# Mutating a nanobody against a Bacillales group-specific protein

The target is a group-specific protein from Bacillales, or possibly one domain of it: MGNIYSAQNIAAYFIYELNEQRVFINSEALQHLLAKVEMDWKSRFGHSAFSENVSSLTTSKYAVKEVYEAYKECGECHLQIPAKEWHLEYGKFQLVHRPYGVPAFTADEQMLINNIIAKYREVILKKVS

The starting binder is a 123-residue nanobody: QVQLVESGGGLVQPGGSLRLSCAASGRAFSNFAMNWVRQPPGKGLEWVSGIDGTGSTTVYADSVEGRFTIIRDNDKKMVYLQMTSLKTEDTAVYYCAKDTEPGGRLSGRFESEGQGTQVTVSS

Structure prediction before any mutation:
């Protein structure tokens, strides 16, 4: 009933999905999306979606610090690929960097995420027009 | 506000022992496997050891098996690396890293967020 994920994986989902839809996303927008996840997840499932601590965007420039740190150097630029994590290659002594993977959301979780993306897309398209 | 904080490193002679600690913050610590990785001077990161969410499954790199023991305490949100029979090639900065797959399994995909702790093995 609502899993707990790494915020980096949820962020990766937003980055991949919005790029697939050809919708702009930068570091600031990503933090607002994560804040919306926090609000809606708590409302729907009764707890945070994130294993990380969450801050309020009314008092902080980030919702999830770890995600903020991962993307802050992009500034206002569009995010094309997620930040990288370590991946243990077979052969057990080799570590490589690969972009964060995406969560395997349940149906209820996916519906919640889809709604957040739909509302974000409406906002972005109106700003452009 | 680092989610993972490593400590316990130091200078030790070959054959000596150290115990590294990793303090986690956040929530649902037991839902995620944990790993130790290390970076020897002038080299890339190496994986050292992993432990599943419950602590029932442990795995080790060949170079440390039999000498190092990974332990977790889910109530205190701690991971430890007990190192014995240390060798000069164990000299490195050691990091703990959280597996990113929920469900507590060792997936081989993980992140490190701490500053690490220096272990120097020298006579």
């Amino acid at each position: 009933m609502g899993n707990i994920y790494s915020a980096q994986n949820i962020a990766a989902y937003f980055i991949y999905e919005l790029n697939e839809q050809r919708v702009f996303i930068n570091s600031e927008a990503l933090q607002h999306l994560l804040a919306k996840v926090e609000m809606d997840w708590k409302s729907r499932f009764g707890h945070s979606a994130f294993s990380e601590n969450v801050s309020s965007l009314t008092t902080s420039k980030y919702a999830v610090k770890e995600v903020y740190e991962a993307y802050k150097e992009c500034g206002e630029c569009h995010l094309q690929i997620p930040a990288k994590e370590w991946h243990l290659e077979y052969g057990k002594f080799q570590l490589v960097h690969r972009p964060y993977g995406v969560p395997a959301f349940t149906a209820d979780e996916q519906m919640l995420i889809n709604n957040i993306i739909a509302k974000y897309r409406e906002v972005i398209l109106k700003k452009v027009s | 506000q680092v989610q993972l904080v490593e400590s316990g490193g130091g200078l030790v002679q070959p054959g000596g022992s150290l115990r590294l600690s990793c303090a986690a913050s956040g929530r649902a610590f037991s839902n995620f496997a944990m790993n130790w990785v290390r970076q020897p001077p002038g080299k890339g990161l190496e994986w050292v050891s992993g432990i599943d969410g419950t602590g029932s499954t442990t795995v080790y790199a060949d170079s440390v098996e039999g000498r190092f023991t990974i332990i977790r305490d889910n109530d205190k949100k701690m991971v430890y690396l007990q190192m014995t029979s240390l060798k000069t090639e164990d000299t490195a900065v050691y990091y703990c890293a959280k597996d990113t797959e929920p469900g507590g399994r060792l997936s081989g995909r993980f992140e490190s967020e701490g500053q690490g702790t220096q272990v120097t093995v020298s006579s």

Residues are numbered sequentially along each chain, without an antibody scheme. All structures and binding effects here are computed, and only experiments could confirm them.

The site combines target strands, bearing Glu85, Trp86, Leu88, Phe93 and Leu95, with target loops around Ile4, Ser51 and Tyr100. Each binder mutant is made from, and compared with, the working design, meaning the best so far.

## 1. Glu111Phe

Would changing glutamate 111 to phenylalanine make the binder better? Probably not; it looks far worse.

Glu111 lies near the like charge of target Glu52, but also packs against and hydrogen-bonds to target Tyr100. The mutant has no reliable pose, suggesting that the hydrogen bond matters more than relief from repulsion.

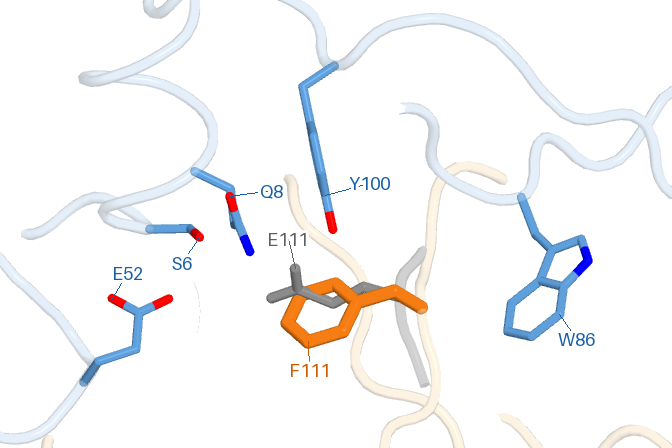
Glutamate 111 (gray) to phenylalanine (orange), with target residues including Glu52 and Tyr100 in blue. Only one of the repeated predictions is pictured each time, with dashes for its possible hydrogen bonds; the description keeps to bonds found in a majority of the models.

## 2. Arg27Asn

Does arginine 27 to asparagine give a better or a worse binder? Neither; the prediction stays comparable, and arginine is retained.

Asparagine gives up arginine's contact with target Ser48 but keeps the hydrogen bonds to the target backbone at Phe50, Ser51 and Glu52. Binder Phe32 and Thr100 gain packing against target Ile4 and Ser6, respectively. The positive charge seems dispensable.

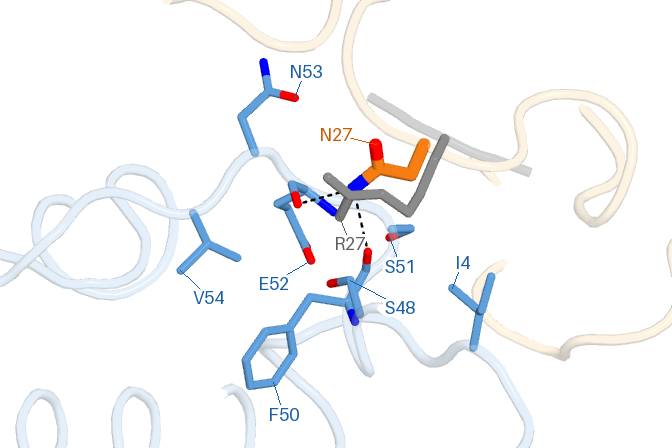
Arginine 27 to asparagine, beside target Ser48, Phe50, Ser51 and Glu52.

## 3. Gly108Leu

How does glycine 108 to leucine affect binding strength? Predicted strength falls sharply.

Gly108 pairs its backbone with that of target Leu88, whereas the mutant cannot be placed confidently. A side chain may crowd this pairing or disfavor the backbone shape it needs.

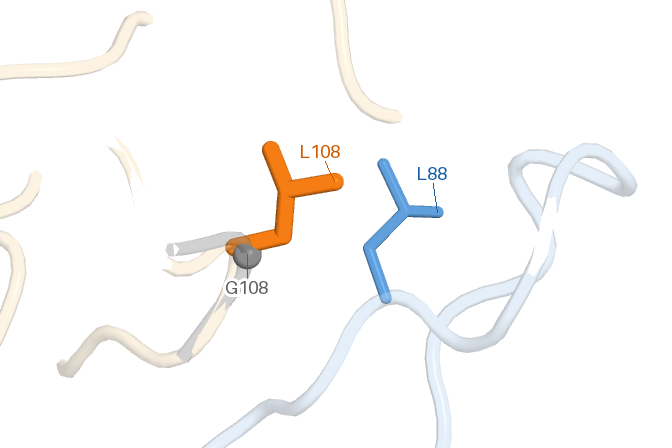
Glycine 108 to leucine, beside target Leu88.

## 4. Arg27Tyr

Is arginine 27 to tyrosine positive, negative or null for affinity? Strongly negative, by prediction.

Arginine's hydrogen bonding along the target loop from Ser48 to Glu52 gives way to an uncertain pose. Tyrosine can donate a hydrogen bond, but its rigid ring may hold the donor in an unsuitable place.

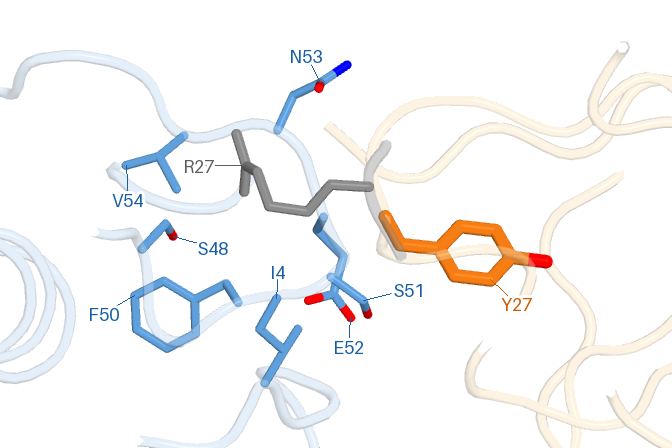
Arginine 27 to tyrosine, overlaid on the earlier design's pose near target Ser48, Phe50 and Glu52.

## 5. Ala28Asp

Would alanine 28 to aspartate improve the binder? Probably not; it looks much worse.

Alanine's methyl group rests against target Ile4, and with aspartate no dependable pose emerges. Placing a charge against that hydrocarbon side chain is probably costly.

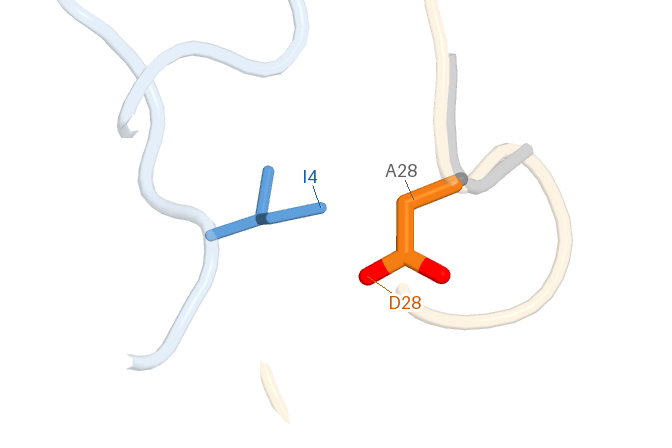
Alanine 28 to aspartate, beside target Ile4.

## 6. Arg27Thr

Is the binder better or worse with arginine 27 changed to threonine? It is predicted to be far worse.

The modelled complex becomes uncertain. Threonine is polar, but short and branched, so it may not reach the target backbone at Phe50 and Glu52 as arginine and asparagine do.

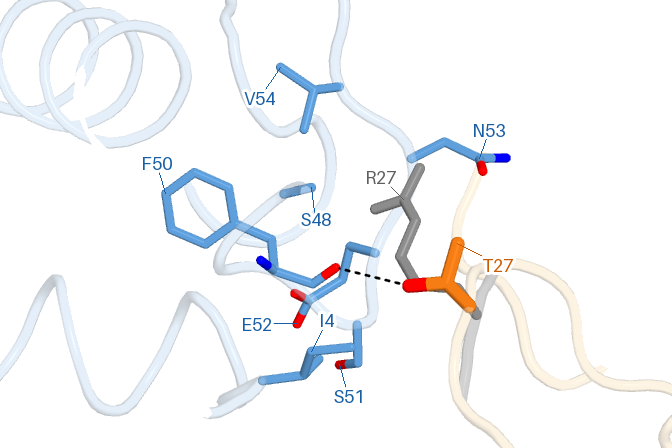
Arginine 27 to threonine, near target Phe50, Ser51 and Glu52.

## 7. Pro102Ser

What does proline 102 to serine do to binding strength? Computed strength is about the same, and proline stays.

Proline packs against target Tyr5, while serine only grazes target Ile4 and Tyr5. Neither that packing nor proline's rigidity appears essential.

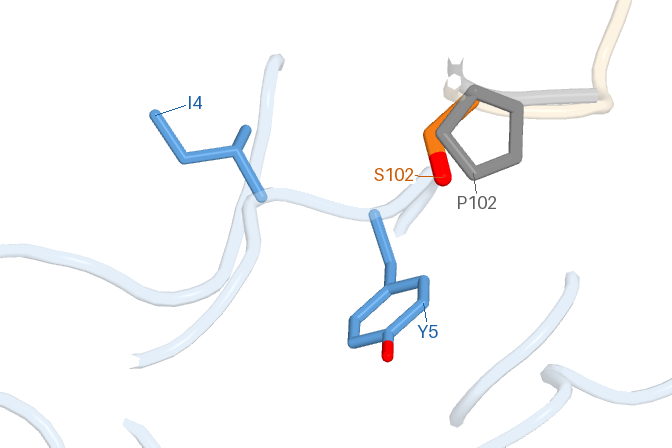
Proline 102 to serine, beside target Ile4 and Tyr5.

## 8. Arg27Leu

How does arginine 27 to leucine rate for affinity? The expected effect is strongly negative.

No convincing pose is found. Leucine's side chain offers packing but cannot hydrogen-bond to the target loop around Ser51, which supports the idea that this position needs a well-placed polar group.

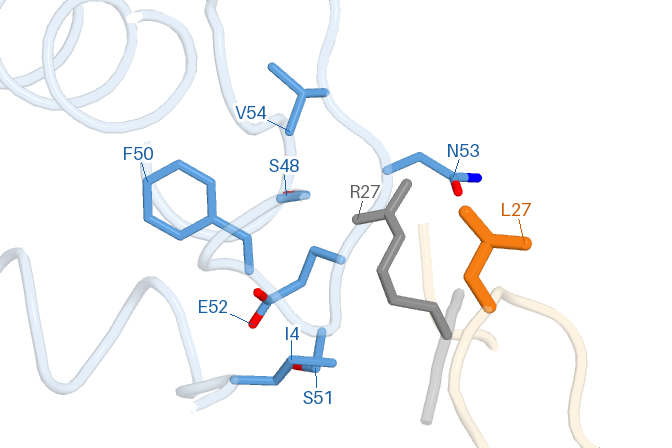
Arginine 27 to leucine, near target Phe50, Ser51 and Glu52.

## 9. Phe110His

Would phenylalanine 110 to histidine make a better binder? Probably not; it looks far worse.

Phe110 packs against target Trp86 and Leu95 and pairs its backbone with Trp86. The histidine mutant lacks a trustworthy pose, perhaps because a polar ring suits this hydrophobic patch poorly.

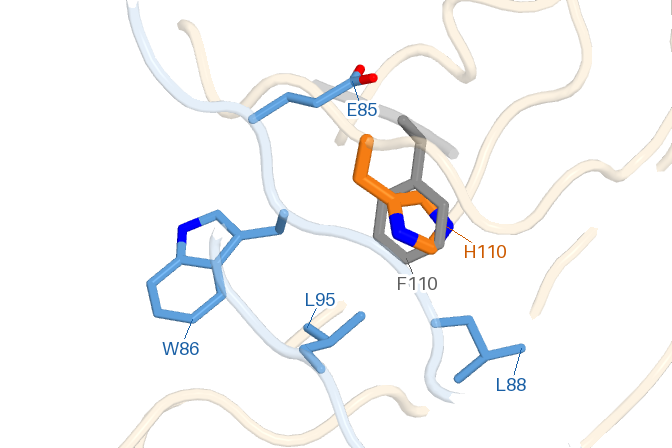
Phenylalanine 110 to histidine, beside target Trp86 and Leu95.

## 10. Arg109Leu

Does arginine 109 to leucine leave the binder better or worse? Much worse, according to the prediction.

Arg109 lies against target Glu85 and His87 and forms a salt bridge with the glutamate. Leucine cannot supply that charge pairing, which may explain why the mutant's placement is unresolved.

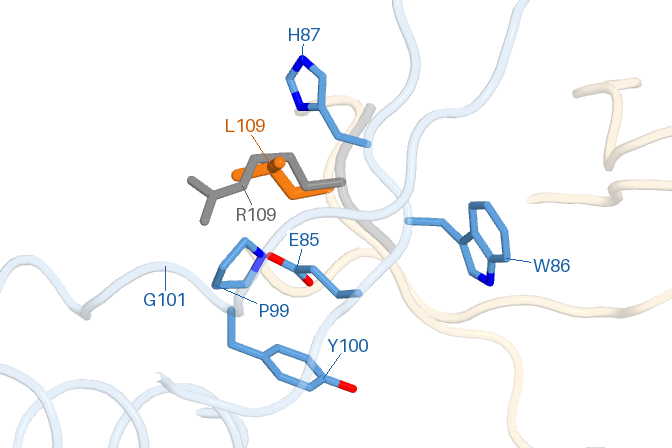
Arginine 109 to leucine, beside target Glu85 and His87.

## 11. Gly108Trp

What is the impact of glycine 108 to tryptophan on binding? Modelled binding strength decreases.

The pose is again uncertain, leaving the backbone bond to target Leu88 in doubt. The contacts do not explain why tryptophan costs less than the smaller leucine.

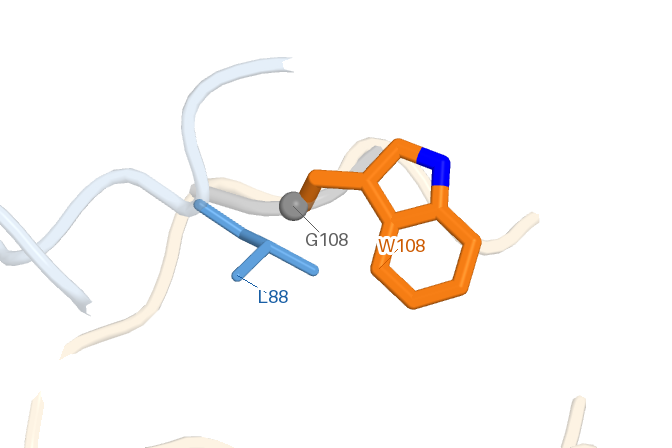
Glycine 108 to tryptophan, beside target Leu88.

## 12. Gly108Val

Is glycine 108 to valine a gain, a loss or neutral for affinity? A large predicted loss.

Valine also yields no clear pose. Its branching restricts the backbone, consistent with the idea that pairing with target Leu88 depends on glycine's flexibility or small size.

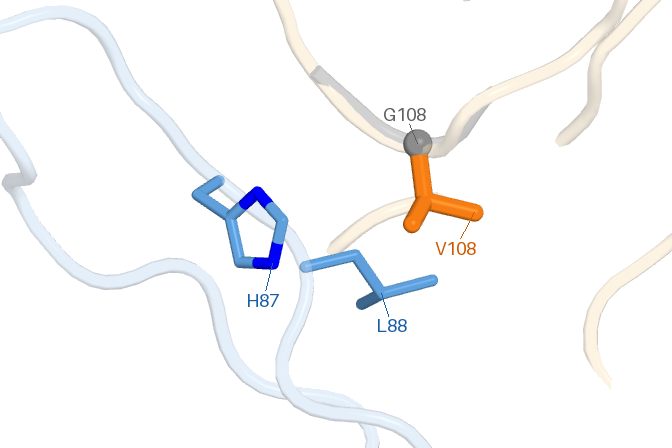
Glycine 108 to valine, beside target His87 and Leu88.

## 13. Phe110Met

Would phenylalanine 110 to methionine make the binder better? Probably, yes, and this mutant becomes the working design.

Methionine preserves the backbone bond to target Trp86 and the packing against Trp86 and Leu95. Binder Val37 now reaches target Trp86, and binder Leu45 gains packing and a backbone hydrogen bond with target Leu95. A flexible hydrophobic chain may let the neighboring surfaces settle closer.

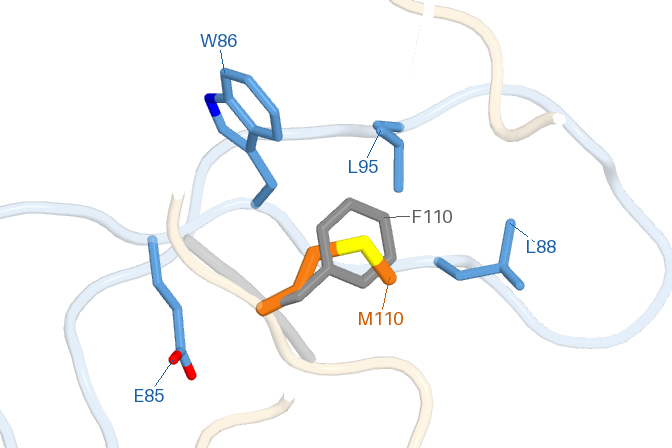
Phenylalanine 110 to methionine, beside target Trp86 and Leu95.

## 14. Lys98Val

Does lysine 98 to valine produce a better or a worse binder? A far worse one, by prediction.

Lys98 hydrogen-bonds to target Ser51, and the mutant has no well-defined pose. Valine lacks both the reach and the polar tip, though it might also disturb the binder's adjoining loop.

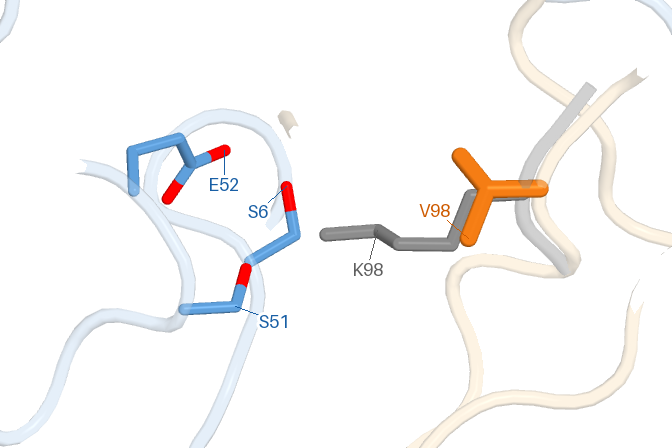
Lysine 98 to valine, near target Ser6, Ser51 and Glu52.

## 15. Glu101Gln

How does glutamate 101 to glutamine change binding strength? Predicted strength increases, so the mutation joins Met110 in the working design.

Glutamate has no steady target contact, and glutamine only brushes target Asn9. Binder Glu111 also loses a hydrogen bond to target Ser6. Removing a negative charge may help, but the contacts do not explain the gain.

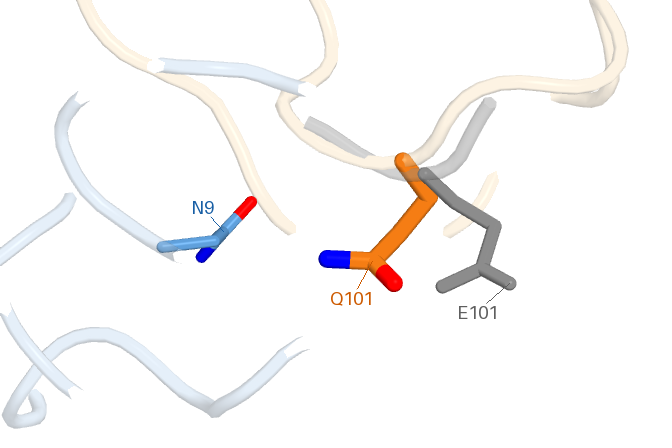
Glutamate 101 to glutamine, near target Asn9.

## 16. Gly26Tyr

Is glycine 26 to tyrosine positive, negative or null for affinity? Positive in the prediction, and it too is carried forward.

Glycine scarcely meets target Ser51 and Asn53, whereas tyrosine packs against Ser51. Binder Gln3 gains packing with target Glu52 and Glu66, and binder Glu111 recovers its bond to target Ser6. The added contact seems to outweigh binder Arg27's lost packing against target Ser48.

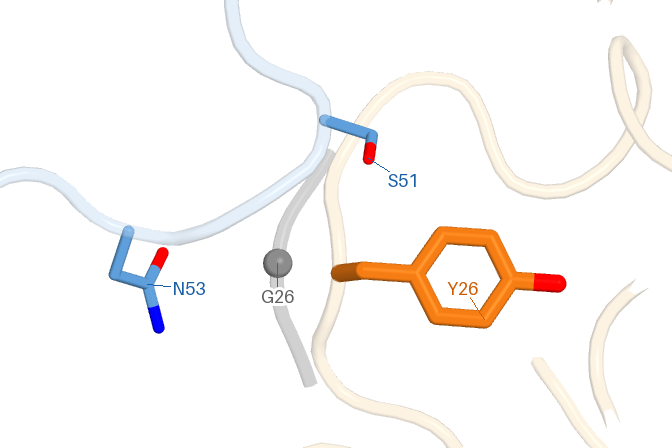
Glycine 26 to tyrosine, beside target Ser51 and Asn53.

## 17. Met110Gly

Would methionine 110 to glycine improve the binder? Probably not; it looks far worse, so methionine stays.

Backbone bonding to target Trp86 survives, but this residue's packing against target Trp86 and Leu95 disappears. Binder Trp47 loses its backbone bond to target Phe93, binder Ala61 its packing there, and binder Arg109 its salt bridge to target Glu85. Although binder Lys98 regains a bond to target Ser51, hydrogen bonding apparently cannot replace the hydrophobic side chain.

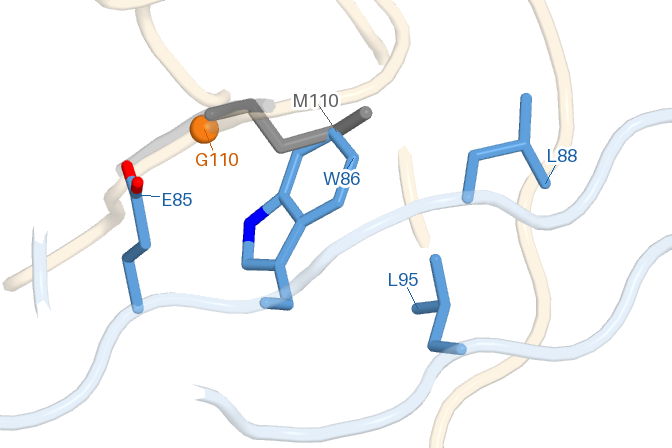
Methionine 110 to glycine, beside target Glu85, Trp86 and Leu95.

## The final design

The best design combines phenylalanine 110 to methionine, glutamate 101 to glutamine and glycine 26 to tyrosine. It is predicted to be far better than the start, with a confidently modelled interface.

Its sequence is: QVQLVESGGGLVQPGGSLRLSCAASYRAFSNFAMNWVRQPPGKGLEWVSGIDGTGSTTVYADSVEGRFTIIRDNDKKMVYLQMTSLKTEDTAVYYCAKDTQPGGRLSGRMESEGQGTQVTVSS

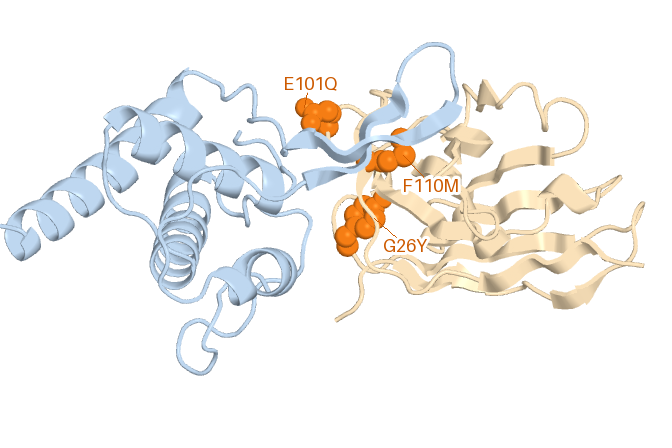
The final complex, with the target pale blue, the binder pale orange and the mutated side chains as orange spheres.

## What this target wants

Along the target's strands, the predictions favor backbone pairing supported by matching side chains. In the binder, that means glycine at 108 opposite target Leu88, arginine at 109 beside target Glu85, and a hydrophobic residue at 110, preferably methionine, against target Trp86 and Leu95. Binder Val37, Leu45 and Trp47 extend this hydrophobic contact, though no mutant tests them.

At the target's loops, the predictions favor binder tyrosine at 26 for packing, arginine or asparagine at 27 for bonding to the target backbone, and alanine at 28 against target Ile4. They also favor keeping binder Glu111, which bonds to target Tyr100, and binder Lys98, although it has no steady target contact in the final model. Neutral glutamine is preferred to glutamate at binder position 101, while 102 accepts proline or serine.

In the binder, the predictions argue against adding a bulky or branched side chain at 108, putting aspartate at 28, or making 110 polar or empty. They also disfavor tyrosine, threonine or leucine at 27, and hydrophobic replacements for the charged residues at 98, 109 and 111.